User: The target is the N-terminal SAM-like domain of a Pseudomonas phage integrase: MSDSLQEIAGYVAEKYLVDVAPTKKPATQKDNVREMKNLMAFFDDPPAPLETIQPLHVRQYLTWCKAAPVRANREKALLSAIWNFARDIGCTALANPCV
The starting design is this 78-residue minibinder: DDEDEFRDFLRRFRREILRALASSGPRGRRFYEFARRMFRILSAFSSDDDEEDEEEAEEIRRFLLRLFDRIFRRFLSQ

Here is the predicted structure of the unmutated complex.
């Protein structure tokens, strides 16, 4: 099961930037970094386990980003992609809170 | 210009990078490749001539430097 420590949201996000982002177009990489910065300011300050992120918190994030609803929806999509990546590499089995 | 910016980026972590590369192995090379990728992303934000995004670009640079520092410290602790 998990004889390892529970995975932290920031750790998975960092691993996504290292392993997945380089496969994207340069413009997408730039967008992902900007979006990641905003996500981590809300979800990883202070660092927190992945399971702390539930659909309620995704809704709170969208409210927190009140000035930029299109950007916020893109950031939610990035969070969804990071979560699916976390499942693919075995960091969590929990359902994606963005669906 | 790009060479100077990469040199400035590396100056923050130069001793640790050189130490990691001197360990010679796949870990050191992966870290160097990561550093070069992060520098490319930083350069993308720095190459913009626009005053419109200067404040955001600086915030992103700080974010990336904090992120890089955290990853490198994790690498050294292993």
């Amino acid at each position: 099961m998990s004889d390892s420590l529970q995975e932290i949201a920031g750790y998975v996000a960092e691993k996504y930037l290292v392993d997945v982002a380089p496969t994207k177009k340069p413009a997408t990489q730039k967008d992902n970094v900007r979006e990641m910065k905003n996500l981590m300011a809300f979800f990883d300050d202070p660092p927190a386990p992945l399971e702390t992120i539930q659909p309620l918190h995704v809704r709170q994030y969208l409210t927190w980003c009140k000035a930029a609803p299109v950007r916020a929806n893109r950031e939610k999509a990035l969070l969804s992609a990071i979560w699916n990546f976390a499942r693919d590499i075995g960091c969590t089995a929990l359902a994606n809170p963005c669906v | 210009d790009d060479e100077d910016e990469f040199r400035d980026f590396l100056r923050r972590f130069r001793r640790e990078i050189l130490r990691a590369l001197a360990s010679s192995g796949p870990r050191g090379r992966r870290f160097y490749e990561f550093a070069r990728r992060m520098f490319r992303i930083l350069s993308a934000f720095s190459s913009d001539d626009d005053e419109e995004d200067e404040e955001e670009a600086e915030e992103i640079r700080r974010f990336l430097l904090r992120l890089f520092d955290r990853i490198f410290r994790r690498f050294l602790s292993q």
How does it sit?

Model: Its second and third helices lie against a mostly helical face of the target. Binder I41, F45, F63 and L64 gather around target V33, while charged binder residues pair with target E14, K30, R34, K37 and D44. All structures and effects on binding here are computed, not measured.

User: What happens with I41A, F45L and R70F? I41 touches target V33, F45 covers K30, V33 and R34, and R70 forms salt bridges with E14 and D44.

Model: The predicted effect is strongly negative, and no reliable pose emerges. Smaller hydrophobic side chains and a lost charge could each contribute.

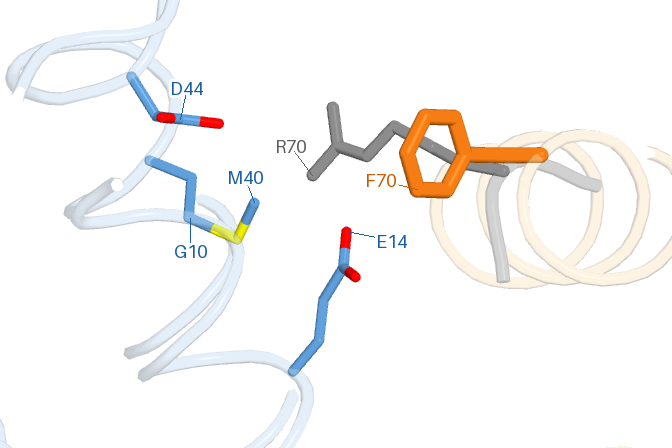
R70F on the parent's pose near target E14, M40 and D44, with old side chains gray, new ones orange and target residues blue. Each close-up shows one of several predicted models, with close polar atoms joined by dashes; only those that persist from model to model count as bonds in the text.

User: And L64K with R74W? L64 rests on target V33, while R74 lies against Y11 and pairs with E14.

Model: This is expected to hurt badly. The placement becomes uncertain, perhaps because lysine brings a charge into the hydrophobic patch.

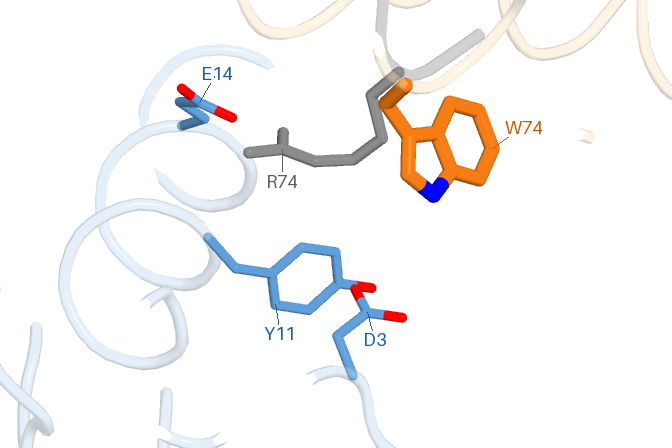
R74W near target D3, Y11 and E14.

User: What about F45D, L64Y and R70N? F45 and L64 share target V33, and R70 bridges E14 and D44.

Model: The predicted effect is negative, with no dependable pose. Aspartate probably replaces a ring poorly beside V33, though the substitutions cannot be separated.

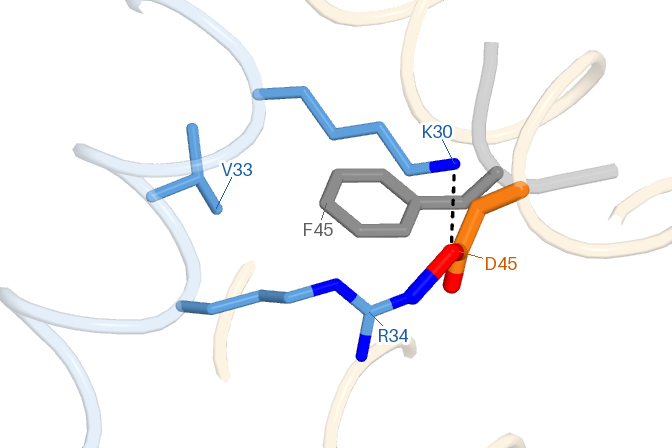
F45D near target K30, V33 and R34.

User: How do E56D, I60L and R74K fare? E56 pairs with target R34, I60 touches R34 and K37, and R74 meets Y11 and E14.

Model: They are expected to hurt, leaving the pose unresolved. All preserve chemical character, so reach or shape may matter.

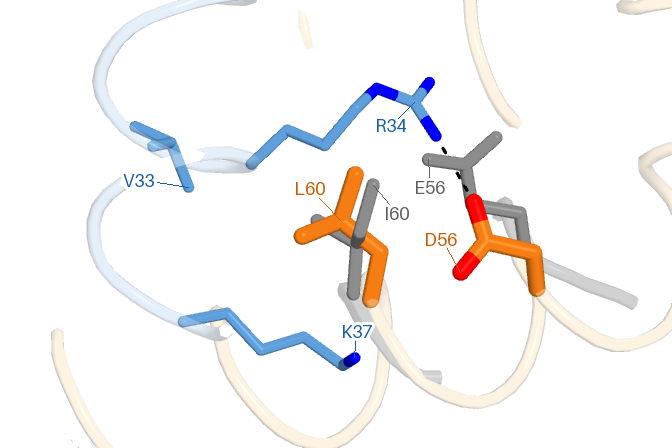
I60L and E56D near target V33, R34 and K37.

User: What of R40P and L67V? R40 has no steady target contact, and L67 lies against target E14.

Model: The predicted effect is strongly positive, and this becomes the parent sequence. V67 still touches E14, and P40 stays off the target. Binder M38 gains target V18 and P22, while I41 moves from V33 to P22. Proline may bend the second helix into a closer fit, but the smaller valine could also matter.

In this parent, binder E51 pairs with target R34, F68 touches L17, and R70 bridges only E14.

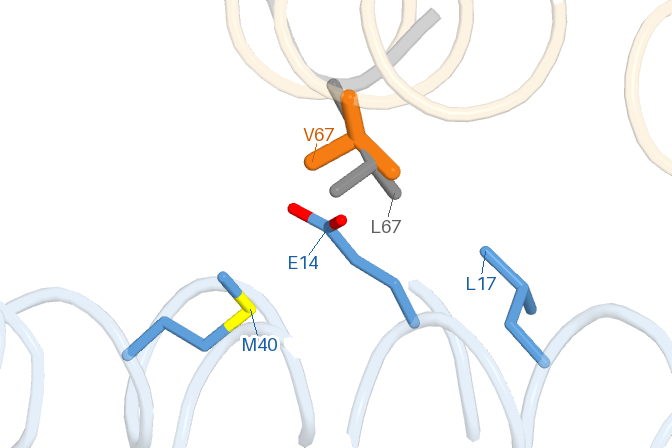
L67V near target E14, L17 and M40.

User: Then A44L and E51D? A44 touches target K30, and E51, in a loop, pairs with R34.

Model: The predicted effect is neutral, so the parent sequence stays. L44 adds target P26 and binder R37 pairs with D19, but D51 loses R34, M38 loses P22 and F68 loses L17. Gains and losses may cancel.

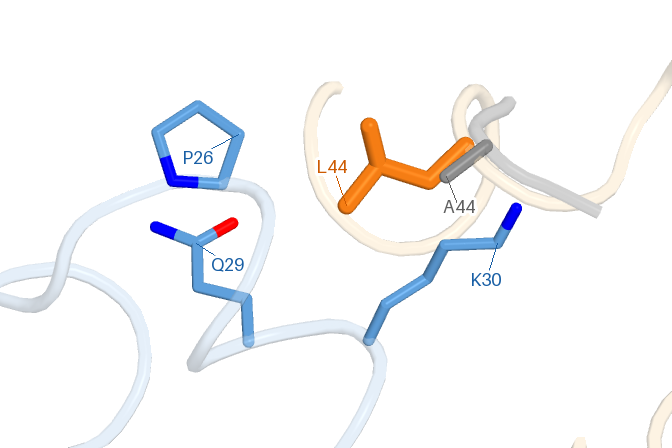
A44L near target P26, Q29 and K30.

User: Consider A44Y, F63Q and R70L. A44 meets target K30, F63 spans V33, M36, K37 and M40, and R70 pairs with E14.

Model: The variant is expected to hurt greatly and has no trustworthy pose. Trading F63's broad nonpolar surface for a polar amide is one plausible cause.

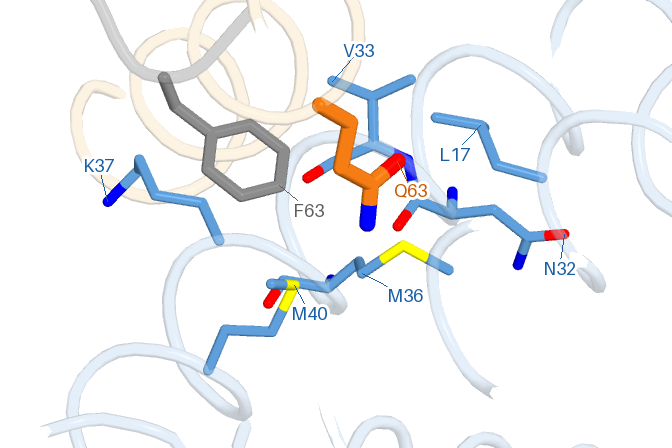
F63Q on the parent's pose near target V33, M36, K37 and M40.

User: What do M38L and E52T do? M38 touches target V18 and P22, while E52 has no steady partner.

Model: They are expected to make little difference and are not kept. L38 holds V18 but not P22, T52 grazes R34, and binder E51 loses its salt bridge. Leucine seems an adequate hydrophobic replacement.

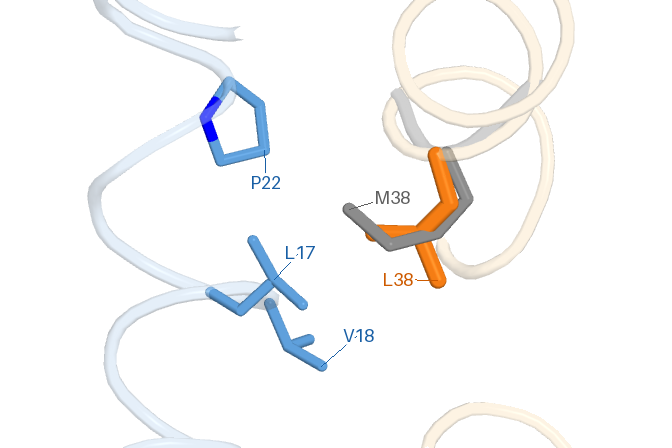
M38L near target L17, V18 and P22.

User: And E51W, E52A and R74Y? E51 pairs with target R34, E52 has no steady contact, and R74 meets Y11 and E14.

Model: Here the predicted effect is large and negative. W51 lies against R34, A52 and Y74 make no steady contact, and binder I71 loses E14. Weaker packing around E14 may contribute, despite new salt bridges from binder R37 and E56.

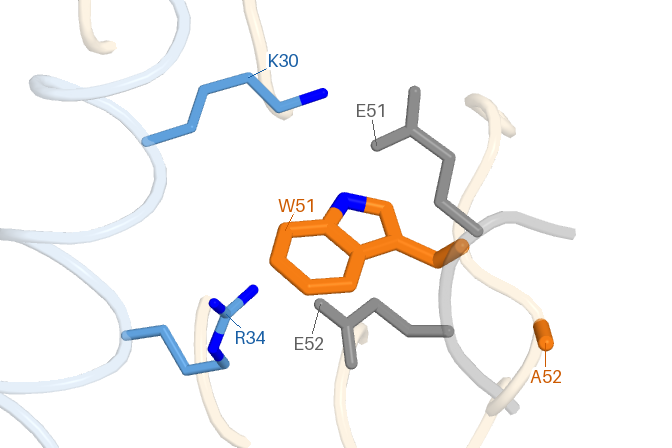
E51W and E52A near target K30 and R34.

User: How about E51V, F68H and R70V? These positions contact target R34, L17 and E14, respectively.

Model: Together they are expected to hurt severely. The pose shifts: V51 and H68 lack steady contacts, and V70 touches E14 without a salt bridge. Binder M38, I41 and A44 lose target V18, P22 and K30, suggesting the second helix is poorly seated.

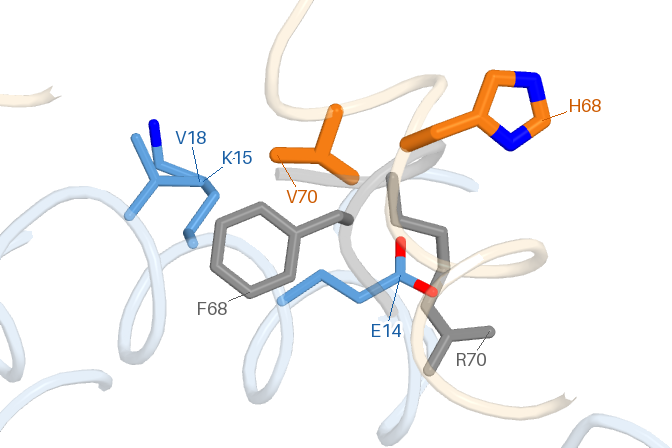
R70V and F68H near target E14, K15 and V18, with the old binder laid onto the new pose.

User: What about A44Q, R70N and R74E? A44 touches target K30, both arginines pair with E14, and R74 also meets Y11.

Model: The predicted effect is about neutral, and the parent sequence stands. Q44 hydrogen-bonds to target Q29 and the backbone of P26, while N70 only brushes E14 and E74 has no steady contact. The new bonds may compensate, and neither arginine appears indispensable.

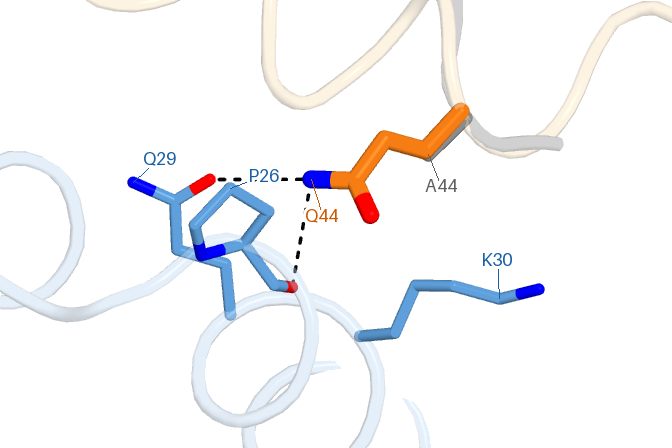
A44Q near target P26, Q29 and K30.

User: And E51D with R70Y? The old residues form salt bridges with target R34 and E14, respectively.

Model: A strongly negative effect is predicted, without a credible pose. E51D is tolerated alongside A44L, so suspicion falls on the bulky tyrosine.

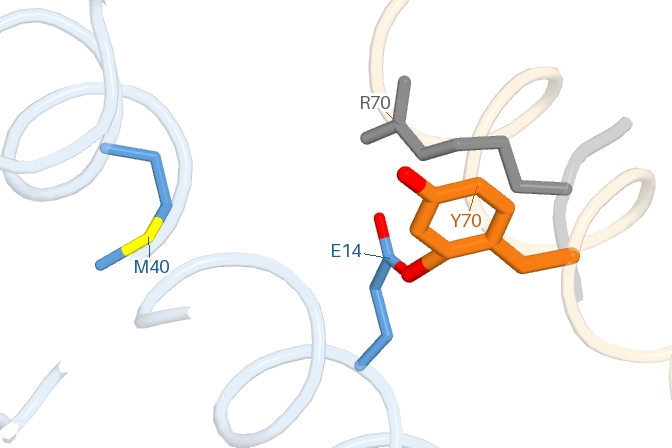
R70Y near target E14 and M40.

User: What comes of E52K, L64N and R74I? E52 has no steady partner, L64 touches target V33, and R74 meets Y11 and E14.

Model: They are expected to hurt substantially, and no clear pose forms. Asparagine may suit V33 poorly, and K52 could repel the basic residues nearby.

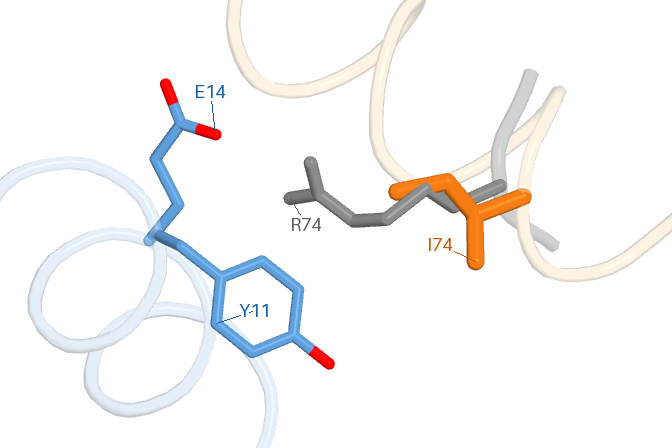
R74I near target Y11 and E14.

User: How do I41S and F45E fare? I41 lies against target P22 and Q29, and F45 against K30 and V33.

Model: The predicted effect is sharply negative. Neither replacement holds a contact, and the binder shifts, with F34, R37 and M38 losing their packing around target V18 and P22. The hydrophobic pair probably helps anchor this helix.

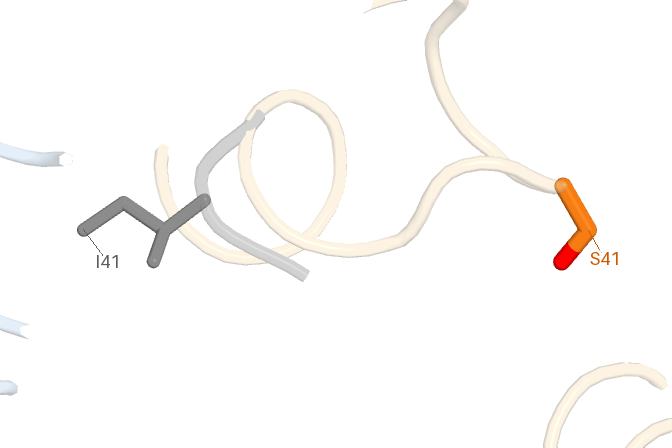
I41S, with the old binder laid onto the new pose and no target residue close enough to draw.

User: What of M38L, L42F and E51D? M38 touches target V18 and P22, L42 has no steady contact, and E51 pairs with R34.

Model: This variant is expected to help and becomes the parent sequence. L38 keeps V18, F42 and D51 have no steady target contact, and binder R70 adds packing against E14 while F68 loses L17. These contacts don't explain the gain. M38L and E51D each appear in neutral variants, so F42 may act indirectly, though it is not isolated.

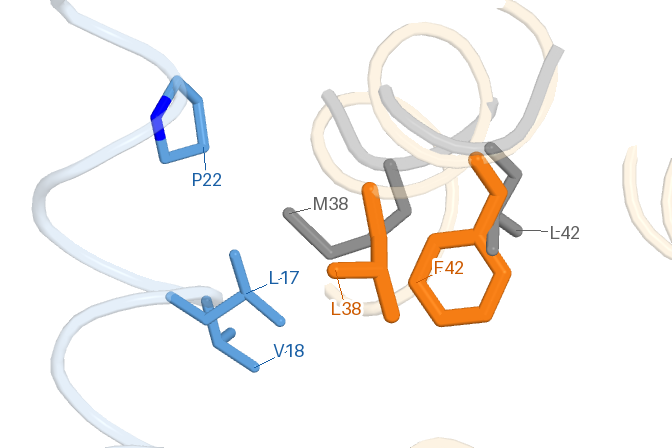
M38L and L42F near target L17, V18 and P22.

User: And R37I with F45Y? R37 rests on target P22, and F45 on K30 and V33.

Model: The predicted effect is heavily negative. Yet I37 keeps P22, and Y45 keeps both partners while hydrogen-bonding to K30's backbone. Binder I41 loses target A21, but the contacts hardly explain so large a drop. Burying a hydroxyl may cost more than its bond returns.

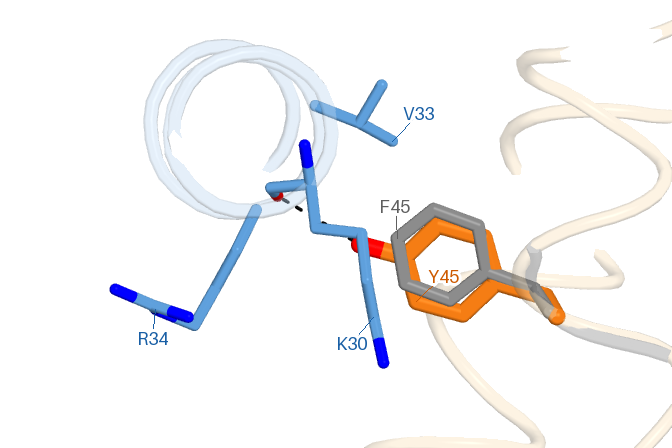
F45Y near target K30, V33 and R34.

User: What about R29Q, A44L and A57L? Of these, only A44 steadily touches the target, at K30.

Model: The predicted effect is positive, and all are carried forward. L44 spans target P26 and K30, binder E52 gains a salt bridge with K30, and Q29 and L57 stay off the target. Added packing may help, but A44L is neutral alongside E51D earlier, so the credit is uncertain.

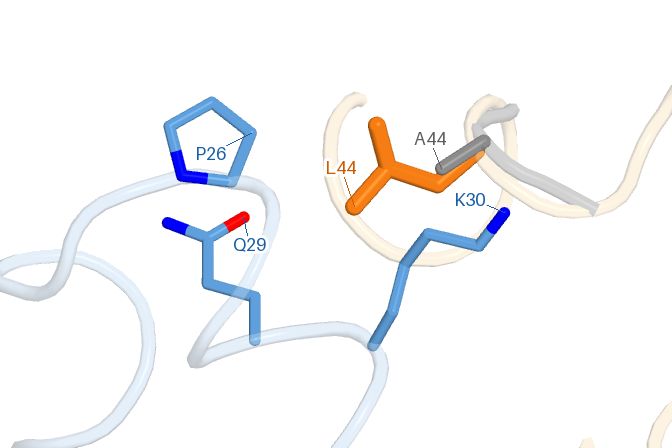
A44L near target P26, Q29 and K30.

User: Which design is best overall?

Model: That last variant, which carries R29Q, M38L, R40P, L42F, A44L, E51D, A57L and L67V. Its interface is confidently modelled, and its predicted binding is far better than the start's.

Its sequence is: DDEDEFRDFLRRFRREILRALASSGPRGQRFYEFARRLFPIFSLFSSDDDDEDEEELEEIRRFLLRVFDRIFRRFLSQ

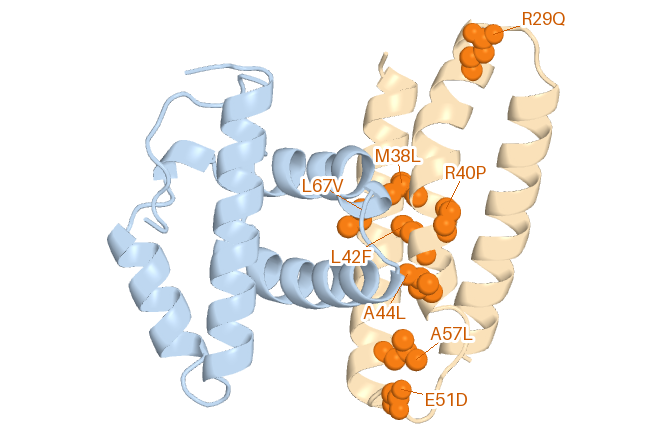
The final complex, with the target pale blue, the binder pale orange and side chains that differ from the start as orange spheres.

User: So what does this target want from a binder?

Model: The predictions favor a hydrophobic center. Binder F45, F63 and L64 surround target V33, with F63 also covering M36 and M40, and I60 lies along R34 and K37. L38 and I41 cover the patch formed by target L17, V18, A21 and P22. Position 44 accommodates leucine or glutamine beside P26, and V67 and I71 rest against E14.

At the rim, they favor complementary charges: binder R37 for target D19, E52 for K30 and R34, and E59 for K37. R70 and R74 suit E14, although one variant loses both without a predicted penalty. Positions off the interface deserve attention too, since every improved variant changes at least one, as with P40, F42 and L57.

They disfavor variants with small or polar residues at 41, replacements for F45, polar residues at 63 or 64, and aromatic or aliphatic residues at 70 or 74. These lessons come from combined substitutions, so each is an inference.